How does a binder grip a surface that mixes greasy side chains, charged groups and loops whose backbone needs hydrogen-bond partners? This site, on a TonB-dependent receptor from Bacteroidota, poses that problem.

Target sequence: MKKNLLFTCTLLLPLMLFAQQTGATFKNGLDSLVFINGKAVFCLTGFAGLSTAQVGEGSYEQVDHFLLIKTSDYSGPKSAYQPIKGSTNDSCLVKVVGSDNYPLQNILVEARTKSDKVLEGKVSGDDGKAWFKDNDKLEKITVSAMGYDAITIDHTLGKHYLVTMTENNIIENSTVVFSIRTVDDETISLLLLTDDFKESKNRLSDLQKLEKKIRKRNLLEKRLKKVYVPYVRKM

Starting minibinder, 76 residues: MEEEFEKILKRYPPDEIFAKIVSAGDLDPESVRRLYQLIKEKGGRLTADMIISILFEVLGEDKGNEIIEKLKKALE

Here is the predicted structure of the unmutated complex.
Amino acid sequence: MKKNLLFTCTLLLPLMLFAQQTGATFKNGLDSLVFINGKAVFCLTGFAGLSTAQVGEGSYEQVDHFLLIKTSDYSGPKSAYQPIKGSTNDSCLVKVVGSDNYPLQNILVEARTKSDKVLEGKVSGDDGKAWFKDNDKLEKITVSAMGYDAITIDHTLGKHYLVTMTENNIIENSTVVFSIRTVDDETISLLLLTDDFKESKNRLSDLQKLEKKIRKRNLLEKRLKKVYVPYVRKM
Amino acid sequence: MEEEFEKILKRYPPDEIFAKIVSAGDLDPESVRRLYQLIKEKGGRLTADMIISILFEVLGEDKGNEIIEKLKKALE
């Protein structure tokens, strides 16, 4: 029962700092920022009508009004692949489907060397298929599209794949930075500054410069409202 | 700026518009990769103006305008 208790008595403490100490959920529609068990978990839809979300989770630190989240392996749904049977040894088939198992078109599929040099690229058609010349140079296959979680296949000669793409932009193994502003006693405003912050000795100065640069774009902030977690009695 | 194109962009989600750009333009895979790379490099929020700017940067104004005209005709 921590709602309104500290905010009404300590206007000098930001809502955000209190929420981090006690755990909290902030939501607005499909957008969320959750503090739980020492982690921050975010799900933020895009602007200008993007239907997919940027998602990530990890340890966090607040520096002034900046929230830094060091994202780790995402625990939610990810794109995946599995081998399938094919009839030829000199080609590699990649079939791309959505979570409903229907073929996805307009997906970029690229055959690559071990060093990530692109050997050949295809854009999937109505059948979701792309095929490549299969030889010892083909070591990786990348599958990507706007609004989908990109995936890399570690290819073995003679194998074929079914790829299931998950909608979301998963941010892993990087430092995401939000600028946080308290709007009122239950509402924060978030601005994504970067999903790949490089730390330095002058971290606060770098963050301030980054915010100034991003705010010149006049981008819309996301407003999230605190959601009160239902009381769970010990029974 | 193409006010008609902005009206089209407002009627559709930008990720849907981007899929339509790829389909309508019959773009080669390298162009598609560059479009996706530049979108990723912008970081943060995507607006219609940013999508148009990226389109012109990757494909040039002539090809970019050609794709815009195809979208206008297909979606009228």
């Amino acid at each position: 029962m921590k709602k309104n208790l500290l905010f009404t008595c300590t206007l000098l403490l930001p809502l955000m700092l209190f929420a981090q100490q006690t755990g909290a959920t902030f939501k607005n529609g499909l957008d969320s920022l959750v503090f739980i068990n020492g982690k921050a978990v975010f799900c933020l839809t895009g602007f200008a009508g993007l239907s997919t979300a940027q998602v990530g989770e990890g340890s966090y630190e607040q520096v002034d009004h900046f929230l830094l989240i060091k994202t780790s392996d995402y625990s939610g749904p990810k794109s995946a692949y599995q081998p399938i049977k094919g009839s030829t040894n000199d080609s590699c088939l990649v079939k791309v489907v959505g979570s409903d198992n229907y073929p996805l078109q307009n997906i970029l599929v690229e055959a690559r060397t071990k060093s990530d040099k692109v050997l050949e690229g295809k854009v999937s058609g109505d059948d979701g298929k792309a095929w490549f010349k299969d030889n010892d140079k083909l070591e990786k296959i990348t599958v990507s599209a706007m609004g989908y979680d990109a995936i890399t296949i570690d290819h073995t000669l003679g194998k074929h794949y079914l790829v299931t793409m998950t909608e979301n932009n998963i941010i892993e193994n990087s430092t995401v930075v939000f600028s946080i502003r308290t709007v009122d006693d239950e509402t924060i405003s978030l601005l994504l500054l970067t999903d790949d912050f490089k730390e330095s000795k002058n971290r606060l100065s770098d963050l301030q410069k980054l915010e100034k640069k991003i705010r010149k774009r006049n981008l819309l902030e996301k407003r999230l409202k605190k959601v009160y977690v239902p009381y769970v009695r010990k029974m | 700026m193409e006010e008609e194109f902005e009206k089209i962009l407002k009627r559709y989600p930008p990720d849907e518009i981007f899929a339509k750009i790829v389909s309508a333009g019959d773009l080669d895979p390298e162009s598609v990769r560059r479009l996706y790379q530049l979108i990723k490099e912008k970081g943060g929020r995507l607006t219609a103006d940013m999508i148009i700017s990226i389109l012109f940067e990757v494909l040039g104004e002539d090809k970019g305008n050609e794709i815009i005209e195809k979208l206008k005709k297909a979606l009228e």

All structures and outcomes here are computed predictions about the interface, not measurements.

Initially, the binder's second helix meets the target loop around Ser51, its third helix crosses the strands carrying Leu108 and Val123, and both touch target Met146. Each round modifies the working design, meaning the best so far.

With P13S and D15E, is binding to the target tightened or loosened?

Result: Tightened, by the look of the prediction. Binder Asp15 hydrogen-bonds to target Ser51; the longer Glu15 bonds to the backbone of Ser51 and Thr52 and to the Thr52 side chain. Binder position 13 merely shifts from grazing target Gly49 to grazing Ser51. Glutamate's reach may explain the gain, though neither replacement is tested alone. Both are kept.

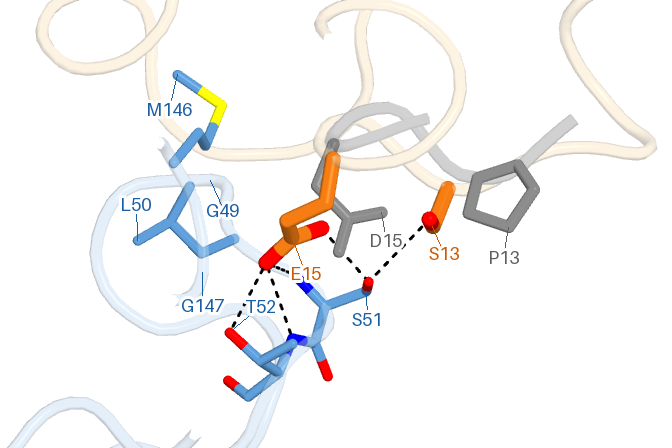
D15E and P13S beside target Gly49 to Thr52, with old side chains gray, new ones orange and target residues blue. The close-ups each come from a single predicted structure, whose polar contacts are dashed; the text goes by what most predictions agree on, which may be fewer bonds.

What's the verdict on V32L?

Result: Unfavourable, with much weaker predicted binding. In the third helix, Val32 rests against target Leu108 and Val123. Leucine keeps only Val123, and binder Glu15 loses its bond to the target's Thr52 side chain, suggesting that the extra bulk shifts the binder. Valine stays.

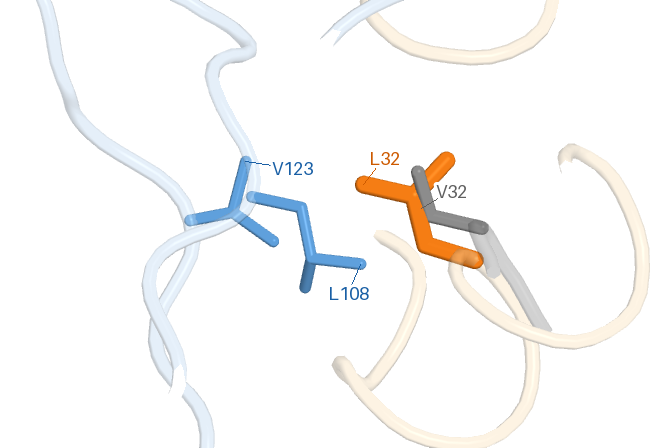
V32L with target Leu108 and Val123.

What is the predicted binding consequence of G44N?

Result: None. Binder loop residue Gly44 has no steady partner, whereas asparagine meets target Leu219, and binder Tyr36 gains a hydrogen bond to the target's Ala145 backbone. These additions bring no evident benefit, so glycine remains.

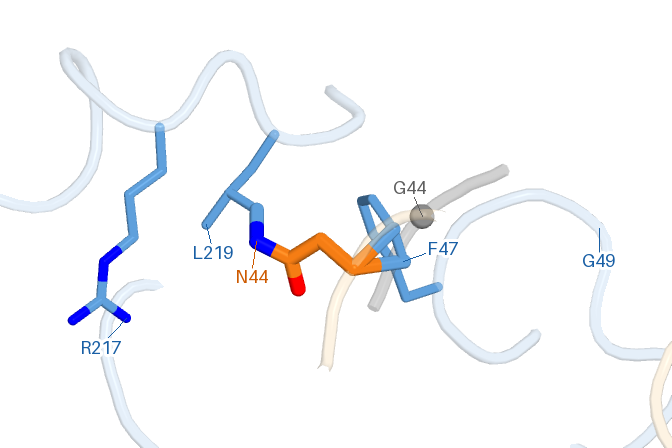
G44N with target Phe47, Gly49, Arg217 and Leu219.

Would E15L hurt how this binder sticks to the target?

Result: Yes, it's predicted to hurt badly. Leucine cannot make glutamate's hydrogen bonds to target Ser51 and Thr52, and the binder can no longer be placed reliably. Glu15 stays.

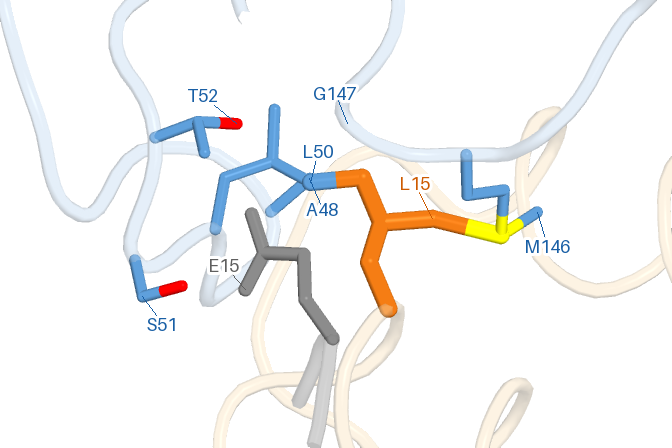
E15L with target Ser51, Thr52 and Met146.

What would you expect F18L and E41W to do to binding strength, if anything?

Result: Weaken it, according to the prediction. Binder position 18 still touches target Met146, but binder Ile39 loses that contact. Binder Glu41's backbone hydrogen bond to target Arg217 gives way to a glancing touch from tryptophan, while binder Tyr36 gains a bond to the target's Asn106 backbone. Either replacement could be responsible, and both are dropped.

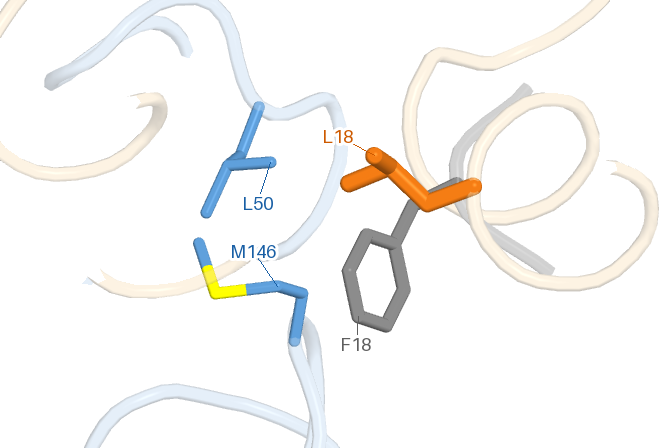
F18L with target Leu50 and Met146.

Does K42F tighten or loosen binding?

Result: It loosens it, as modelled. Lys42, ending the third helix, only brushes target Arg217, and phenylalanine only brushes target Ala48. Such faint contacts don't explain the decline. Lysine is retained.

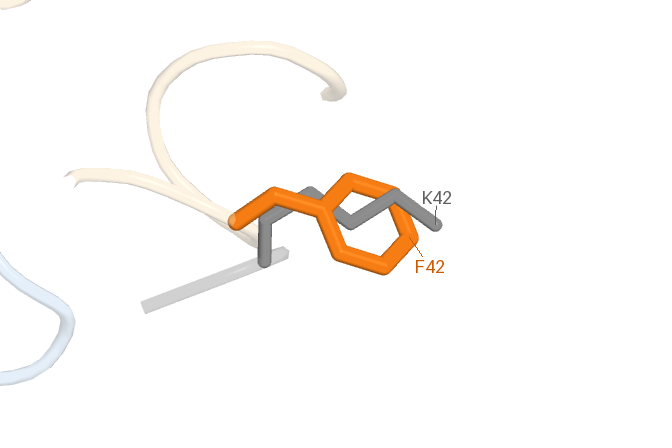
K42F, with no target residue close enough to draw.

What's the verdict on P14N?

Result: Favourable: predicted binding improves. In the second helix, Pro14 skims target Gly49 and Met146. Asparagine hydrogen-bonds to the target's Ala48 backbone and makes a backbone-to-backbone bond with Gly49. Unlike proline, it offers both a side-chain amide and a backbone NH, which plausibly suits this loop. Asn14 joins the working design.

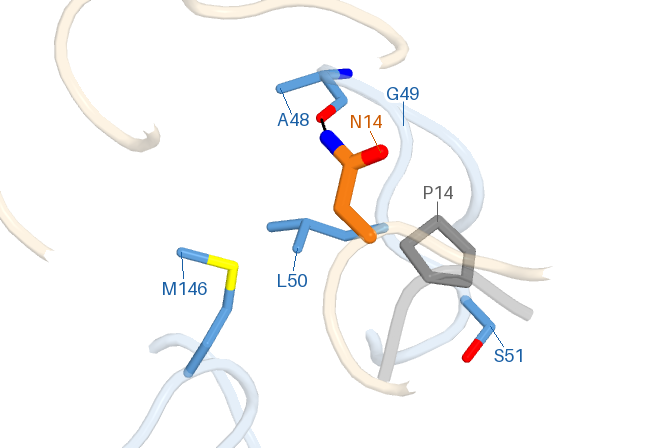
P14N with target Ala48, Gly49 and Met146.

Briefly, what is the binding consequence of E15V with P29M?

Result: A steep predicted decline. Binder Glu15's hydrogen-bonding group goes, as does the Pro29 ring that lies against target Gly121, Lys122 and Val123. No dependable bound arrangement emerges, and the two effects cannot be separated. Neither replacement is kept.

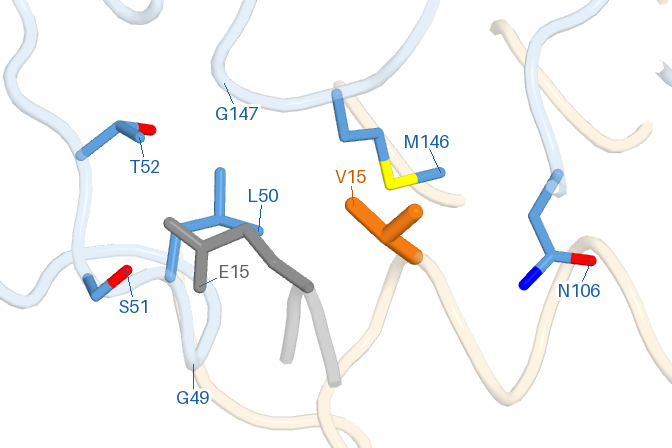
E15V with target Ser51, Thr52 and Met146.

Would E15M with G43Y hurt the binder's hold?

Result: Yes, it's predicted to hurt greatly, leaving the binder's placement uncertain. Methionine has length but lacks glutamate's carboxylate, and tyrosine adds bulk to a binder loop that grazes target Ala48 and Arg217. Either may contribute, and both are discarded.

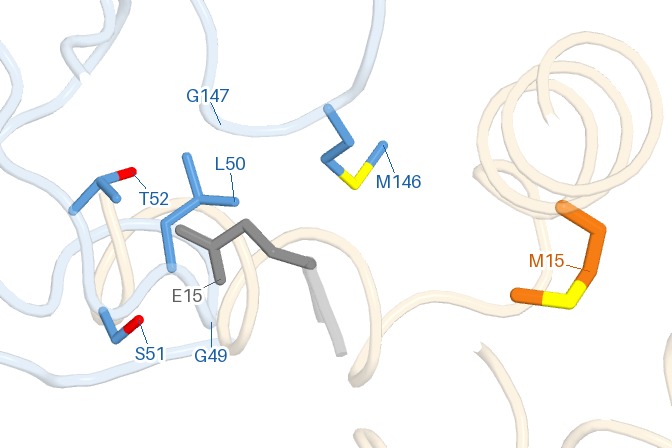
E15M, laid onto the earlier design's pose, with target Ser51, Thr52 and Met146.

What would you expect E15I to do to binding strength?

Result: Weaken it sharply, the prediction says. Isoleucine yields no trustworthy complex. As with leucine, a greasy side chain apparently cannot substitute for hydrogen bonds to target Ser51 and Thr52, even with Leu50 and Met146 nearby. Glutamate remains.

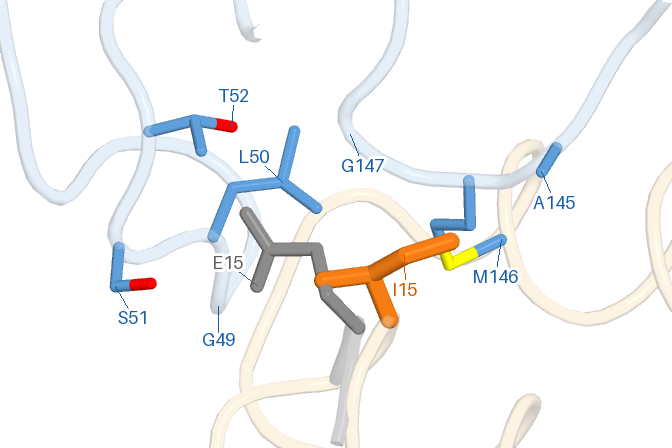
E15I, laid onto the earlier design's pose, with target Leu50, Ser51 and Thr52.

With S13E and E15P, is binding tightened or loosened?

Result: Greatly loosened in the model, with no clear docking position. Binder Ser13, which lies against target Ser51, becomes larger and charged, while proline removes the carboxylate at 15 and may distort the helix. Their shares are unknown, and the working design stands.

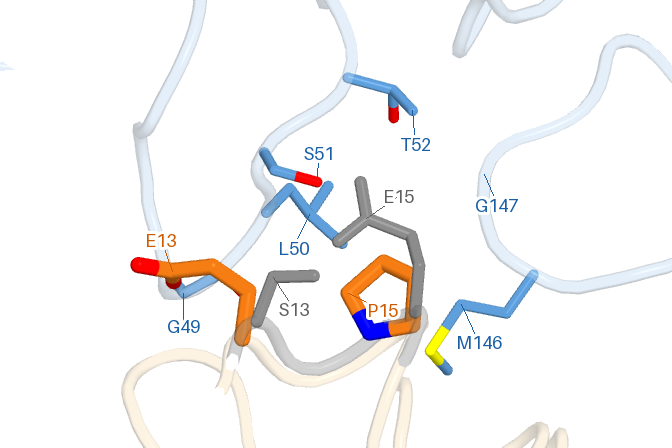
E15P and S13E with target Gly49 to Thr52.

What's the verdict on V32I?

Result: Unfavourable, with weaker computed binding. Valine sits against target Val123, whereas isoleucine only skims it and Leu108. Binder Pro29 also loses target Lys122 and Val123, so one extra carbon may lift the helix from the strand. Val32 stays.

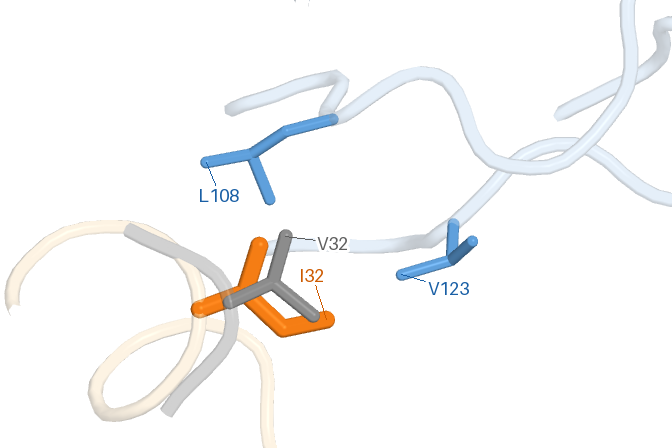
V32I with target Leu108 and Val123.

In brief, what does P29E do to binding?

Result: A large decline is predicted, and the binder finds no convincing placement. A flexible, charged side chain probably fits poorly where proline's compact ring meets target Gly121 to Val123, despite the positive Lys122. Proline is retained.

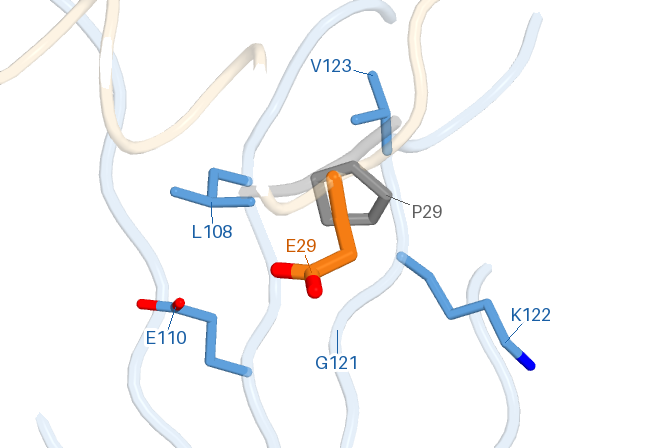
P29E with target Glu110, Gly121, Lys122 and Val123.

Would I39F hurt how the binder sticks?

Result: Yes, it's predicted to hurt severely. Both side chains reach from the third helix to target Met146, so the contacts don't explain the loss, though the ring may be too bulky. Ile39 stays.

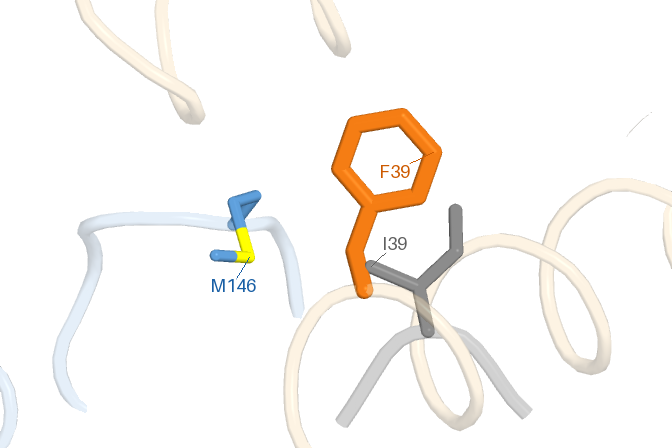
I39F with target Met146.

What, if anything, would you expect F18Y to do to binding?

Result: Strengthen it, going by the prediction. On the second helix, tyrosine keeps phenylalanine's contact with target Met146 and adds Ala145. No new hydrogen bond appears, so fuller packing is the likelier reason. Tyr18 is carried forward.

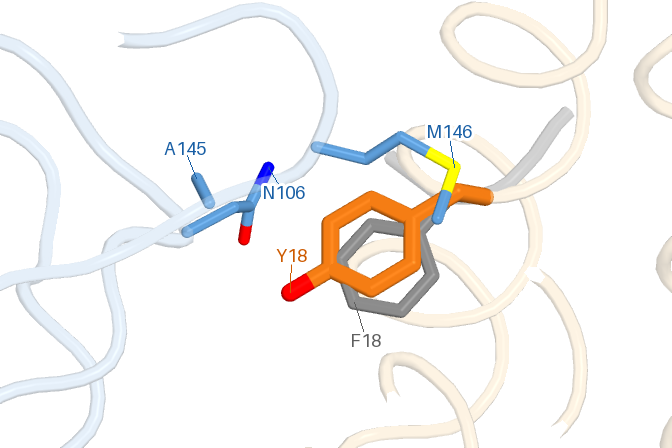
F18Y with target Asn106, Ala145 and Met146.

With V32A, is binding tightened or loosened?

Result: Much loosened, as modelled. Alanine loses valine's contact with target Leu108 and scarcely reaches Val123, presumably leaving a gap over this hydrophobic patch. Valine remains.

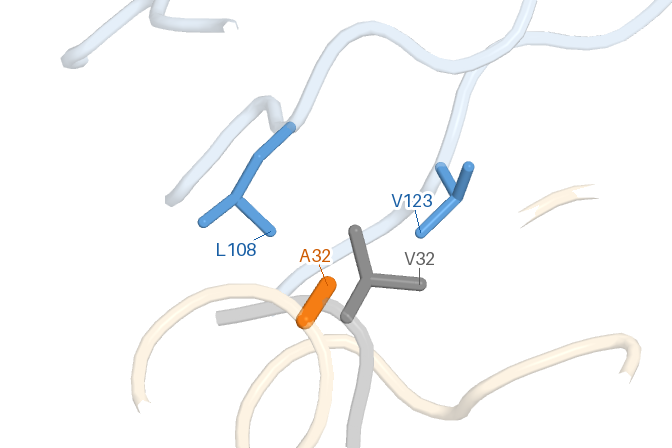
V32A with target Leu108 and Val123.

The best design combines P13S, P14N, D15E and F18Y. It is predicted to bind far better than the starting design, with a confidently modelled interface.

Final sequence: MEEEFEKILKRYSNEEIYAKIVSAGDLDPESVRRLYQLIKEKGGRLTADMIISILFEVLGEDKGNEIIEKLKKALE

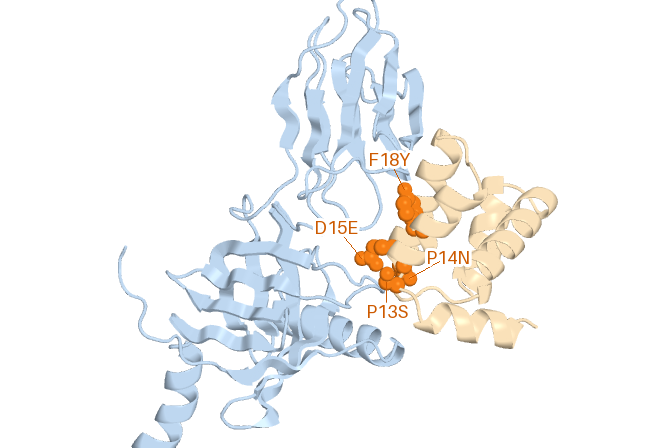
The final complex, with the target pale blue, the binder pale orange and side chains that differ from the start as orange spheres.

The predictions favour polar partners for the target loop from Ala48 to Thr52: glutamate at binder position 15 and asparagine at 14, accompanied by Ser13, which hydrogen-bonds to target Ser51 in the final model. Around target Ala145 and Met146, they favour tyrosine at binder position 18 and isoleucine at 39, alongside the unvaried Tyr36. On the target's strands they favour compact nonpolar residues, binder Pro29 and Val32. Binder Val22 against target Asn106 and binder Arg33's salt bridge to target Glu110 complete the interface, though neither is tested.

The same predictions argue against a nonpolar residue at binder position 15, glutamate at 29, anything larger or smaller than valine at 32, and phenylalanine at 39 or 42. This target appears to want hydrogen bonds to its loop backbone and closely sized side chains on its hydrophobic patches.